# Editing an antibody Fv against a bacterial cupin barrel

The site on this bacterial Cupin 2 conserved barrel domain protein poses a mixed chemical problem. Its strands carry nonpolar side chains among polar and charged ones, and a neighbouring loop is rich in hydroxyls. A binder must cover the greasy surface while compensating the polar groups for the water they lose.

Target sequence: MNATTFLDLAEQVTIPEDGTISRTLYQDSGLKVVVFGFAAGQELSEHTSSSPAIMHFIQGEAQVTLGTDRIDARPNTWVHMPAHLPHSIHAKTPVIMLLLLLKGSQ

Starting Fv: VH: EVQLVQSGAEVKKPGSSVKVSCKASGGNFESGETSWVRQAPGQGLEWMGAIWPIFDSINYAQKFQGRVTITADESTSTAYMELSSLRSEDTAVYYCARSRKFTIYFAYWGQGTLVTVSS VL: NFMLTQPHSVSESPGKTVTISCTRSSGSIGSDYVQWYQQRPGSAPTTVIYEDNKRPSGVPDRFSGSIDSSSNSASLTISGLKTEDEADYYCQSYGGGGTYIVFGGGTKLTVL

Predicted starting complex, target first:
Amino acid sequence: MNATTFLDLAEQVTIPEDGTISRTLYQDSGLKVVVFGFAAGQELSEHTSSSPAIMHFIQGEAQVTLGTDRIDARPNTWVHMPAHLPHSIHAKTPVIMLLLLLKGSQ
Amino acid sequence: EVQLVQSGAEVKKPGSSVKVSCKASGGNFESGETSWVRQAPGQGLEWMGAIWPIFDSINYAQKFQGRVTITADESTSTAYMELSSLRSEDTAVYYCARSRKFTIYFAYWGQGTLVTVSS
Amino acid sequence: NFMLTQPHSVSESPGKTVTISCTRSSGSIGSDYVQWYQQRPGSAPTTVIYEDNKRPSGVPDRFSGSIDSSSNSASLTISGLKTEDEADYYCQSYGGGGTYIVFGGGTKLTVL
Repeated sequence: MNATTFLDLAEQVTIPEDGTISRTLYQDSGLKVVVFGFAAGQELSEHTSSSPAIMHFIQGEAQVTLGTDRIDARPNTWVHMPAHLPHSIHAKTPVIMLLLLLKGSQ
Repeated sequence: EVQLVQSGAEVKKPGSSVKVSCKASGGNFESGETSWVRQAPGQGLEWMGAIWPIFDSINYAQKFQGRVTITADESTSTAYMELSSLRSEDTAVYYCARSRKFTIYFAYWGQGTLVTVSS
Repeated sequence: NFMLTQPHSVSESPGKTVTISCTRSSGSIGSDYVQWYQQRPGSAPTTVIYEDNKRPSGVPDRFSGSIDSSSNSASLTISGLKTEDEADYYCQSYGGGGTYIVFGGGTKLTVL
């Protein structure tokens, strides 16, 4: 099969004036890749995932909760989350974030 | 803007299973969380579980763990709830409820599906 | 898990104001957003308040929500009460980092 290429991840979404948008860029049985665009002040409510995940912040600043920890994410912040870790995001500025869901092969 | 249409009423025997569907129209199906909430006659609302397709996230209420299976078909914008090993106390109206994308409040509710469990 | 406790019933006359409480048994009421749902007999619930104090489009401004940290409770206030407001009202919040949902037991509002 062919490679899937995105030369500029930030160009794959347009951050809305108000609200949050996402776009699934790639998905197979082992991996789901989603890019998010958050307007300033938007939140991704605390939740869990059944898969381990990686968040990679492309643009902007956000407060992120990771279990009992809090971090101030900025461009190039990279986070690995084990499955079932509660996490949330609060965008301080407009944010573009890449999410990789690492689905178990089986 | 988003409308939720559920499958029709069902009459089931104890020990059997029921699968209720919830078809969404409008909006981006995968970005919203779909919850299943039931209401026994004369009783309050009881959360059963939820699926959030964009995150491949499924959560079940402890009470229903092992008996409930929630799935989604993104190609038809339809969520499903299957409840197995039915008992008479499972007689209830079953609702699907759906958030606006990336929020956690239920902006939209389906019309409800009456499931009657009787011998 | 925690519970959300509501009065079983409240009543008030048309034109008056009623407040329905929703008390959280453990943890802070302010930790998670509170929603309020209205359910008329024979109908599906509808949302009247979300994120503590916000109204969906189409909900009259006589519906308001508030949080009181000192009593660890949320409140739904309906002013200018109308007979059409007669319904069951449920509060709702989240627990376990968003992994589960808790509903209050419901309050029957009678408009006399």

Every structure and outcome here is a prediction, with no binding experiment behind it. Numbering runs sequentially along each chain, without an antibody numbering scheme. Each design is compared with the parent sequence, the best one so far.

## Heavy-chain F102I + light-chain G97Y + T99Y

These edits shrink an aromatic residue in CDR-H3 and add rings to CDR-L3. The starting Fv has no reliable placement on the target, so the old contacts are unknown. Per the model, the combination probably impairs recognition. The variant is not reliably placed either, leaving the loss unexplained.

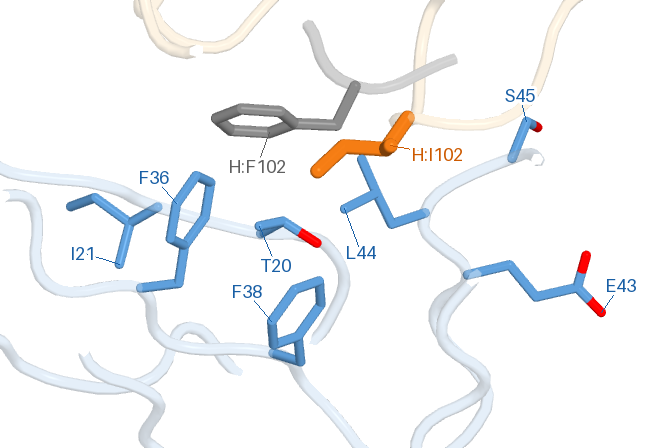
Heavy-chain F102I near target T20, F36 and L44, with the old side chain gray, the new one orange and target residues blue. These views use one predicted model apiece and draw its polar contacts as dashes; a bond that most other predictions lack is treated as absent in the text.

## Heavy-chain N59S + F102T + light-chain G97S

Small hydroxyl side chains enter CDR-H2, CDR-H3 and CDR-L3, at positions with no known partners. The predicted interaction loses strength against the parent sequence. The binding geometry remains too uncertain to suggest why.

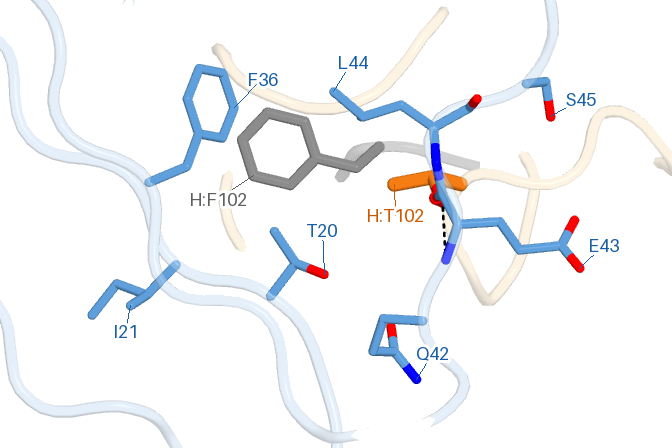
Heavy-chain F102T with target T20, I21, F36 and L44.

## Heavy-chain D56K

This edit reverses the charge of a CDR-H2 aspartate whose contacts are unknown. The computed consequence for complex formation is a loss. No dependable structure explains it, and the starting Fv remains the parent sequence.

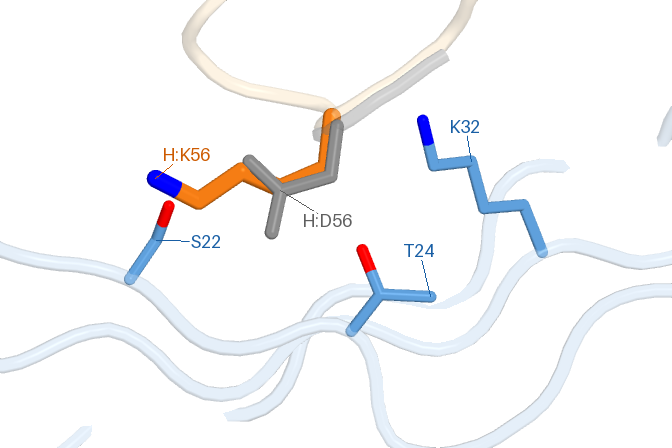
Heavy-chain D56K near target S22, T24 and K32, with the old binder laid onto the new pose.

## Heavy-chain S31A + I54L + light-chain D32R

CDR-H1 loses a hydroxyl, a CDR-H2 side chain shifts its branch point, and CDR-L1 swaps an acid for a base. None of the old residues has assignable contacts. The set seems favorable to predicted binding and is carried forward.

Contacts can now be read. Light-chain R32 forms a salt bridge with target E46, which the old aspartate might have repelled. Heavy-chain L54 lies against target V34 and F36, and its backbone hydrogen-bonds to target K32. Heavy-chain A31 has no lasting contact. Charge pairing and nonpolar fit may both help, but neither is tested alone.

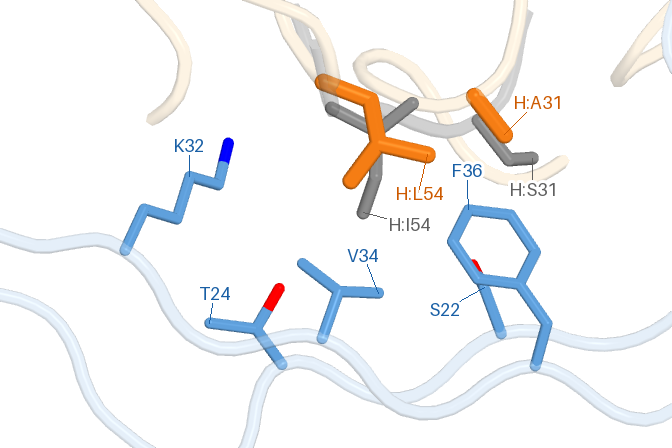
Heavy-chain I54L + S31A with target K32, V34 and F36.

## Heavy-chain P53W

Tryptophan replaces a CDR-H2 proline that only grazes target K32. The modelled interface is plausibly far less stable, and the edit is dropped. The Fv no longer settles in a clear position. Proline may shape the loop for its neighbours, or the indole may simply be too large.

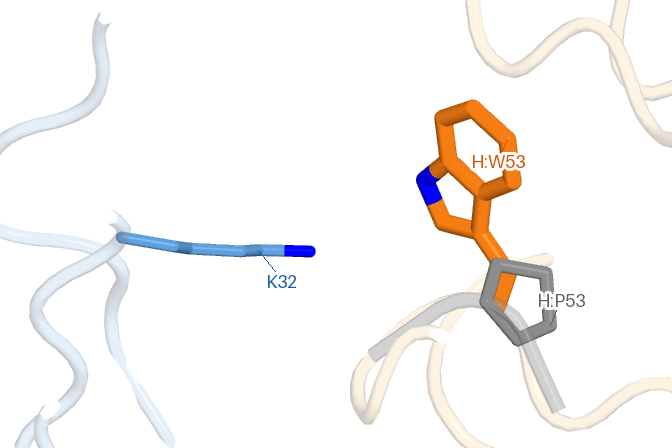
Heavy-chain P53W beside target K32.

## Heavy-chain F102Y

This CDR-H3 phenylalanine rests on target T20, I21, S22, F36 and L44, and pairs backbone to backbone with target S45. Introducing tyrosine increases predicted affinity, and the edit is kept.

Tyrosine retains those contacts except target I21, and adds hydrogen bonds to the side chain and backbone of target S22. Its hydroxyl probably satisfies polar groups at the edge of the nonpolar patch. That apparently outweighs the loss of a hydrogen bond from heavy-chain K101 to the target T20 backbone.

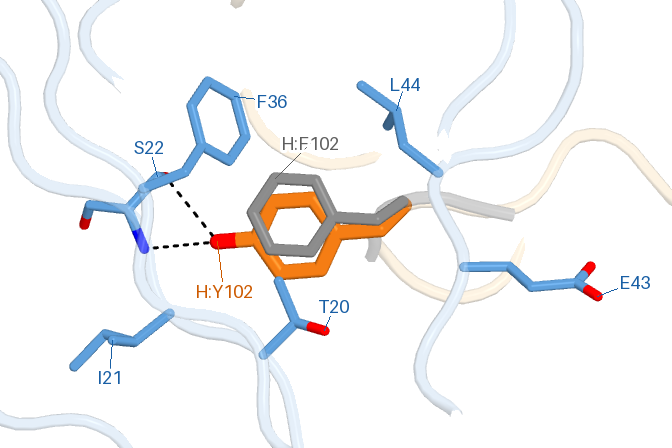
Heavy-chain F102Y among target T20, S22, F36 and L44.

## Heavy-chain E30K + T103S + light-chain Y33N

Heavy-chain E30 forms a salt bridge with target K32, while heavy-chain T103 and light-chain Y33 brush target S45 and E43, respectively. The model suggests that these edits greatly impair recognition. No trustworthy complex emerges. Facing target K32 with another lysine is a likely cause, though the other edits may contribute.

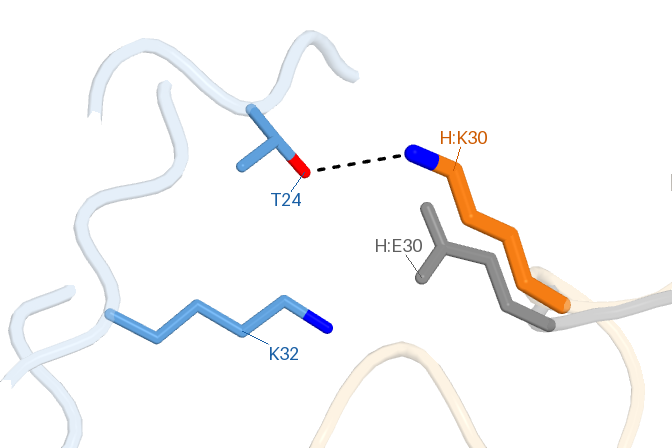
Heavy-chain E30K with target T24 and K32.

## Heavy-chain Y102D + I104L + light-chain R32K

Heavy-chain Y102 covers the patch around target F36 and bonds to target S22. Heavy-chain I104 leans on target S45, and light-chain R32 pairs with target E46. The variant's computed interaction is much weaker than that of the parent sequence, and its contacts cannot be assigned. Putting a carboxylate on nonpolar surface looks costliest, although the conservative edits are not cleared.

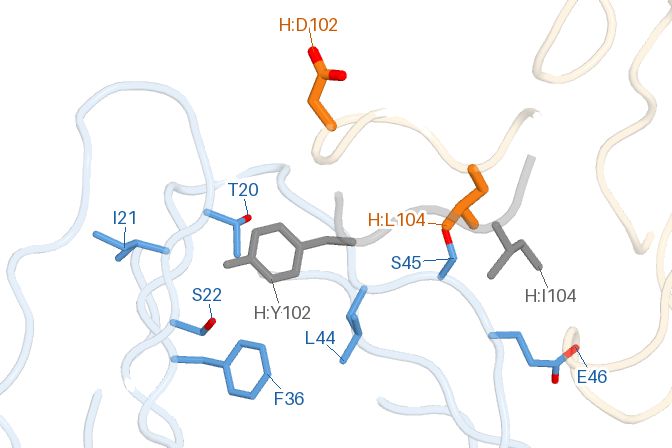
Heavy-chain Y102D + I104L laid onto the earlier design's pose, near target S22, F36 and S45.

## Heavy-chain E30S + A31S + F55L

Heavy-chain E30 pairs with target K32, and heavy-chain A31 has no regular partner. Heavy-chain F55 nestles among target F36, L44, H47 and L99, its backbone bonded to target S49. The predicted consequence for complex formation is a large loss, with the Fv's position left uncertain. Removing the acid, underfilling the space around the ring, or both could be responsible.

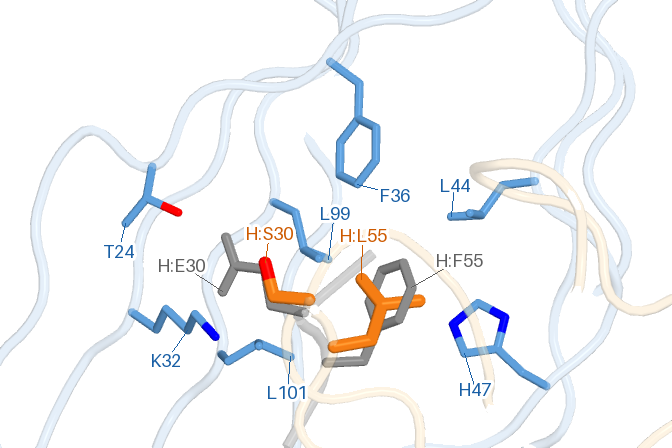
Heavy-chain F55L + E30S with target K32, F36, H47 and L99.

## Heavy-chain K101P

Proline replaces a CDR-H3 lysine that now just skims target T20. In the parent sequence, this seems favorable to modelled binding, and it is retained. Proline makes no persistent contact, so contacts do not explain the gain. It may stiffen the loop that presents heavy-chain Y102.

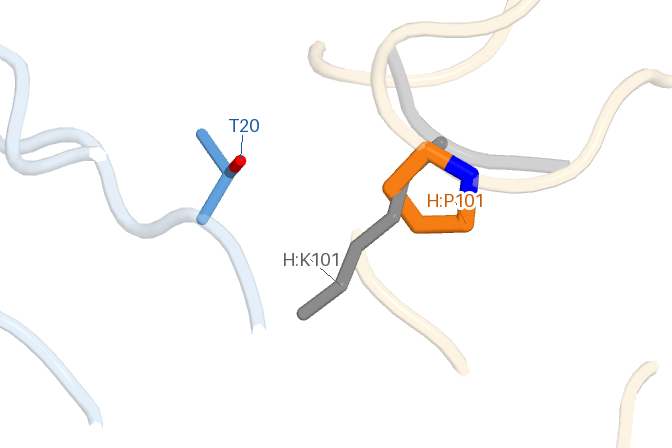
Heavy-chain K101P beside target T20.

## Heavy-chain G32A + light-chain D52N + N53S

None of these CDR-H1 and CDR-L2 residues steadily engages the target. After the edits, the modelled interface is plausibly about as stable as before. The replacements are equally uninvolved, which may be why so little changes. The parent sequence stands.

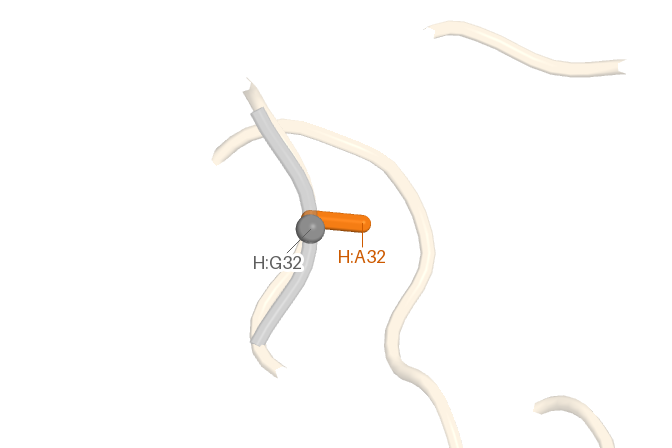
Heavy-chain G32A, with no target residue close enough to draw.

## Light-chain G95D + T99G + I101A

Of these CDR-L3 residues, only T99 consistently meets the target, at T48. Introducing the set increases expected affinity, and it joins the parent sequence.

None of the new residues holds a target contact, but heavy-chain D56 gains a salt bridge with target K32. The effect therefore looks indirect, perhaps through a shift in how the loops sit together, and cannot be assigned to one edit.

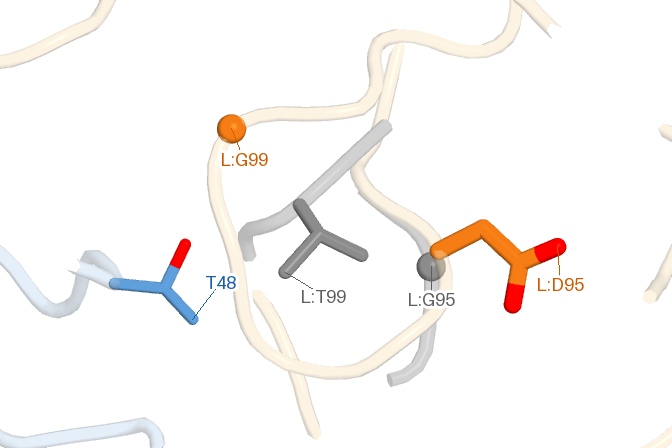
Light-chain T99G + G95D with target T48.

## Heavy-chain G32A + E33R + I58L

Heavy-chain G32 and E33 have no stable target partner, and heavy-chain I58 lightly touches target S50. Per the model, the edits probably enhance recognition, and all are carried forward.

The replacements make no steady contacts, while light-chain G97 gains a backbone-to-backbone hydrogen bond with target H47. Loop rearrangement or the altered charge could matter. Heavy-chain G32A also appears in the earlier neutral set, which points weakly toward the other edits.

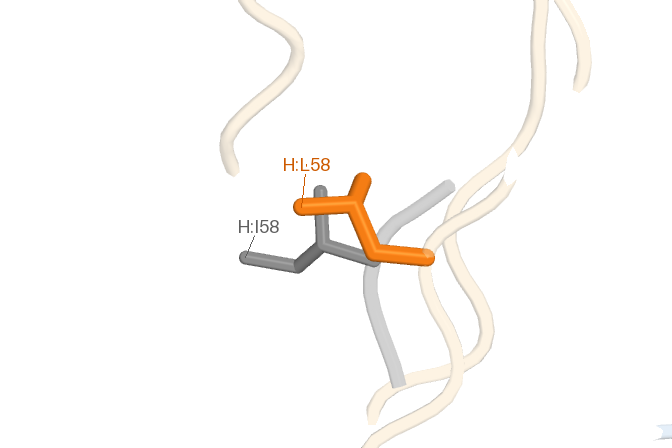
Heavy-chain I58L, with no target residue within drawing distance.

## Heavy-chain L54F + F55K + Y102V

All three old residues lie against target F36, with heavy-chain L54 also covering target V34 and heavy-chain Y102 bonding to target S22. The predicted interaction loses a great deal of strength against the parent sequence, and no clear binding arrangement survives. Crowding at position 54, a buried charge at 55 and the missing phenol at 102 are all possible causes.

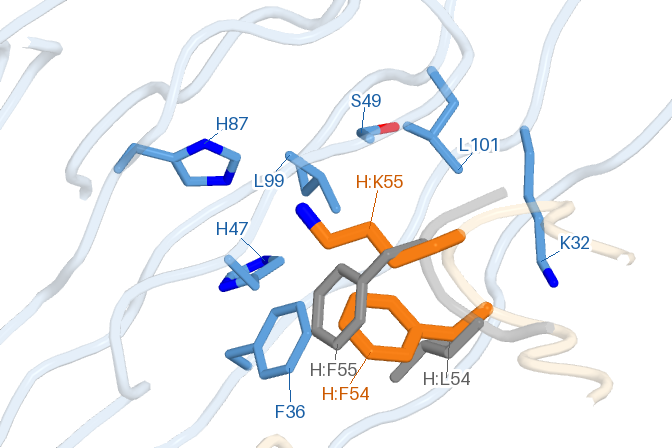
Heavy-chain F55K + L54F with target K32, F36, H47 and L99.

## Heavy-chain L54R + Y102Q + light-chain R32H

Heavy-chain L54 covers target V34 and F36, heavy-chain Y102 spans target T20, I21, S22 and F36, and light-chain R32 pairs with target E46. For complex formation, the computed result is a large loss.

Heavy-chain R54 hydrogen-bonds to target S22 and keeps target V34, but leaves F36. Heavy-chain Q102 bonds to target T20 instead of S22, and light-chain H32 scarcely reaches target E46. The new hydrogen bonds apparently cannot repay the lost packing and salt bridge.

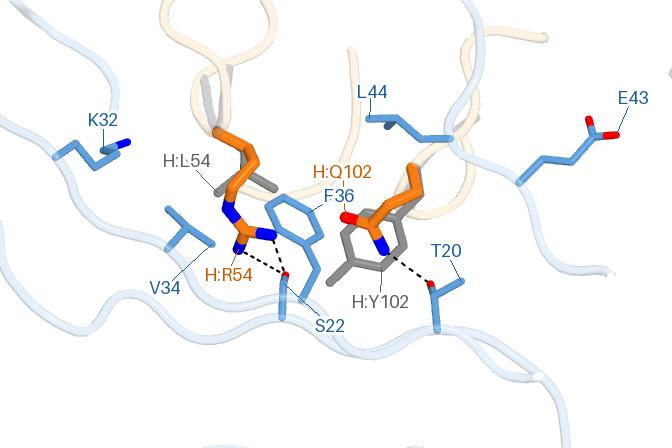
Heavy-chain Y102Q + L54R with target T20, S22, V34 and F36.

## Heavy-chain Y102Q

Only the tyrosine changes here, with its ring against target F36 and its hydrogen bonds to target S22. The edit seems strongly unfavorable to predicted binding and is not kept.

Glutamine hydrogen-bonds to target T20, touches target F36 and L44, and preserves backbone pairing with target S45, but loses target I21 and S22. A flexible amide probably cannot match a flat ring that both covers the surface and positions a hydroxyl.

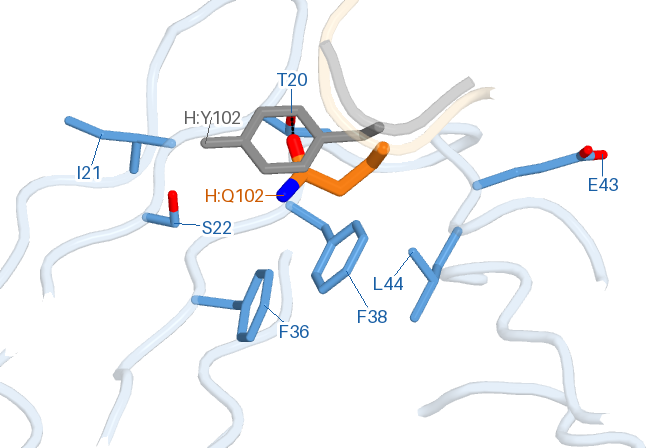
Heavy-chain Y102Q with target T20, I21, S22, F36 and L44.

## The resulting Fv

The best design overall is the one completed by heavy-chain G32A + E33R + I58L. It also carries heavy-chain S31A + I54L + K101P + F102Y and light-chain D32R + G95D + T99G + I101A. Its interface is confidently modelled, and it is predicted to bind far better than the starting Fv.

Final sequence: VH: EVQLVQSGAEVKKPGSSVKVSCKASGGNFEAARTSWVRQAPGQGLEWMGAIWPLFDSLNYAQKFQGRVTITADESTSTAYMELSSLRSEDTAVYYCARSRPYTIYFAYWGQGTLVTVSS VL: NFMLTQPHSVSESPGKTVTISCTRSSGSIGSRYVQWYQQRPGSAPTTVIYEDNKRPSGVPDRFSGSIDSSSNSASLTISGLKTEDEADYYCQSYDGGGGYAVFGGGTKLTVL

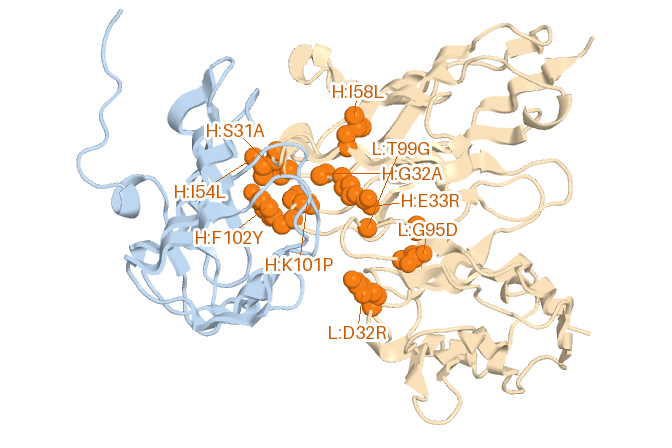
The whole final complex, with the target pale blue, the binder pale orange and side chains that differ from the start as orange spheres.

## What this target wants from a binder

The predictions favor nonpolar cover around target F36, supplied by heavy-chain L54, F55 and Y102, with heavy-chain W52 against target L44 and H47. The clearest preference is at heavy-chain 102, where tyrosine beats both phenylalanine and glutamine in single edits, probably by combining a ring with a hydroxyl for target S22.

Around this core, they favor an acid at heavy-chain 30 for target K32 and arginine at light-chain 32 for target E46, though that evidence comes from combined edits. Backbone hydrogen bonds to target S45 and H47 also line the interface, and proline is favored at heavy-chain 53 and 101, possibly for loop shape.

The predictions discourage tryptophan at heavy-chain 53 and loss of the ring at 102. Less certainly, they also discourage positive charge at heavy-chain 30, 54 or 55, and a smaller side chain at 55.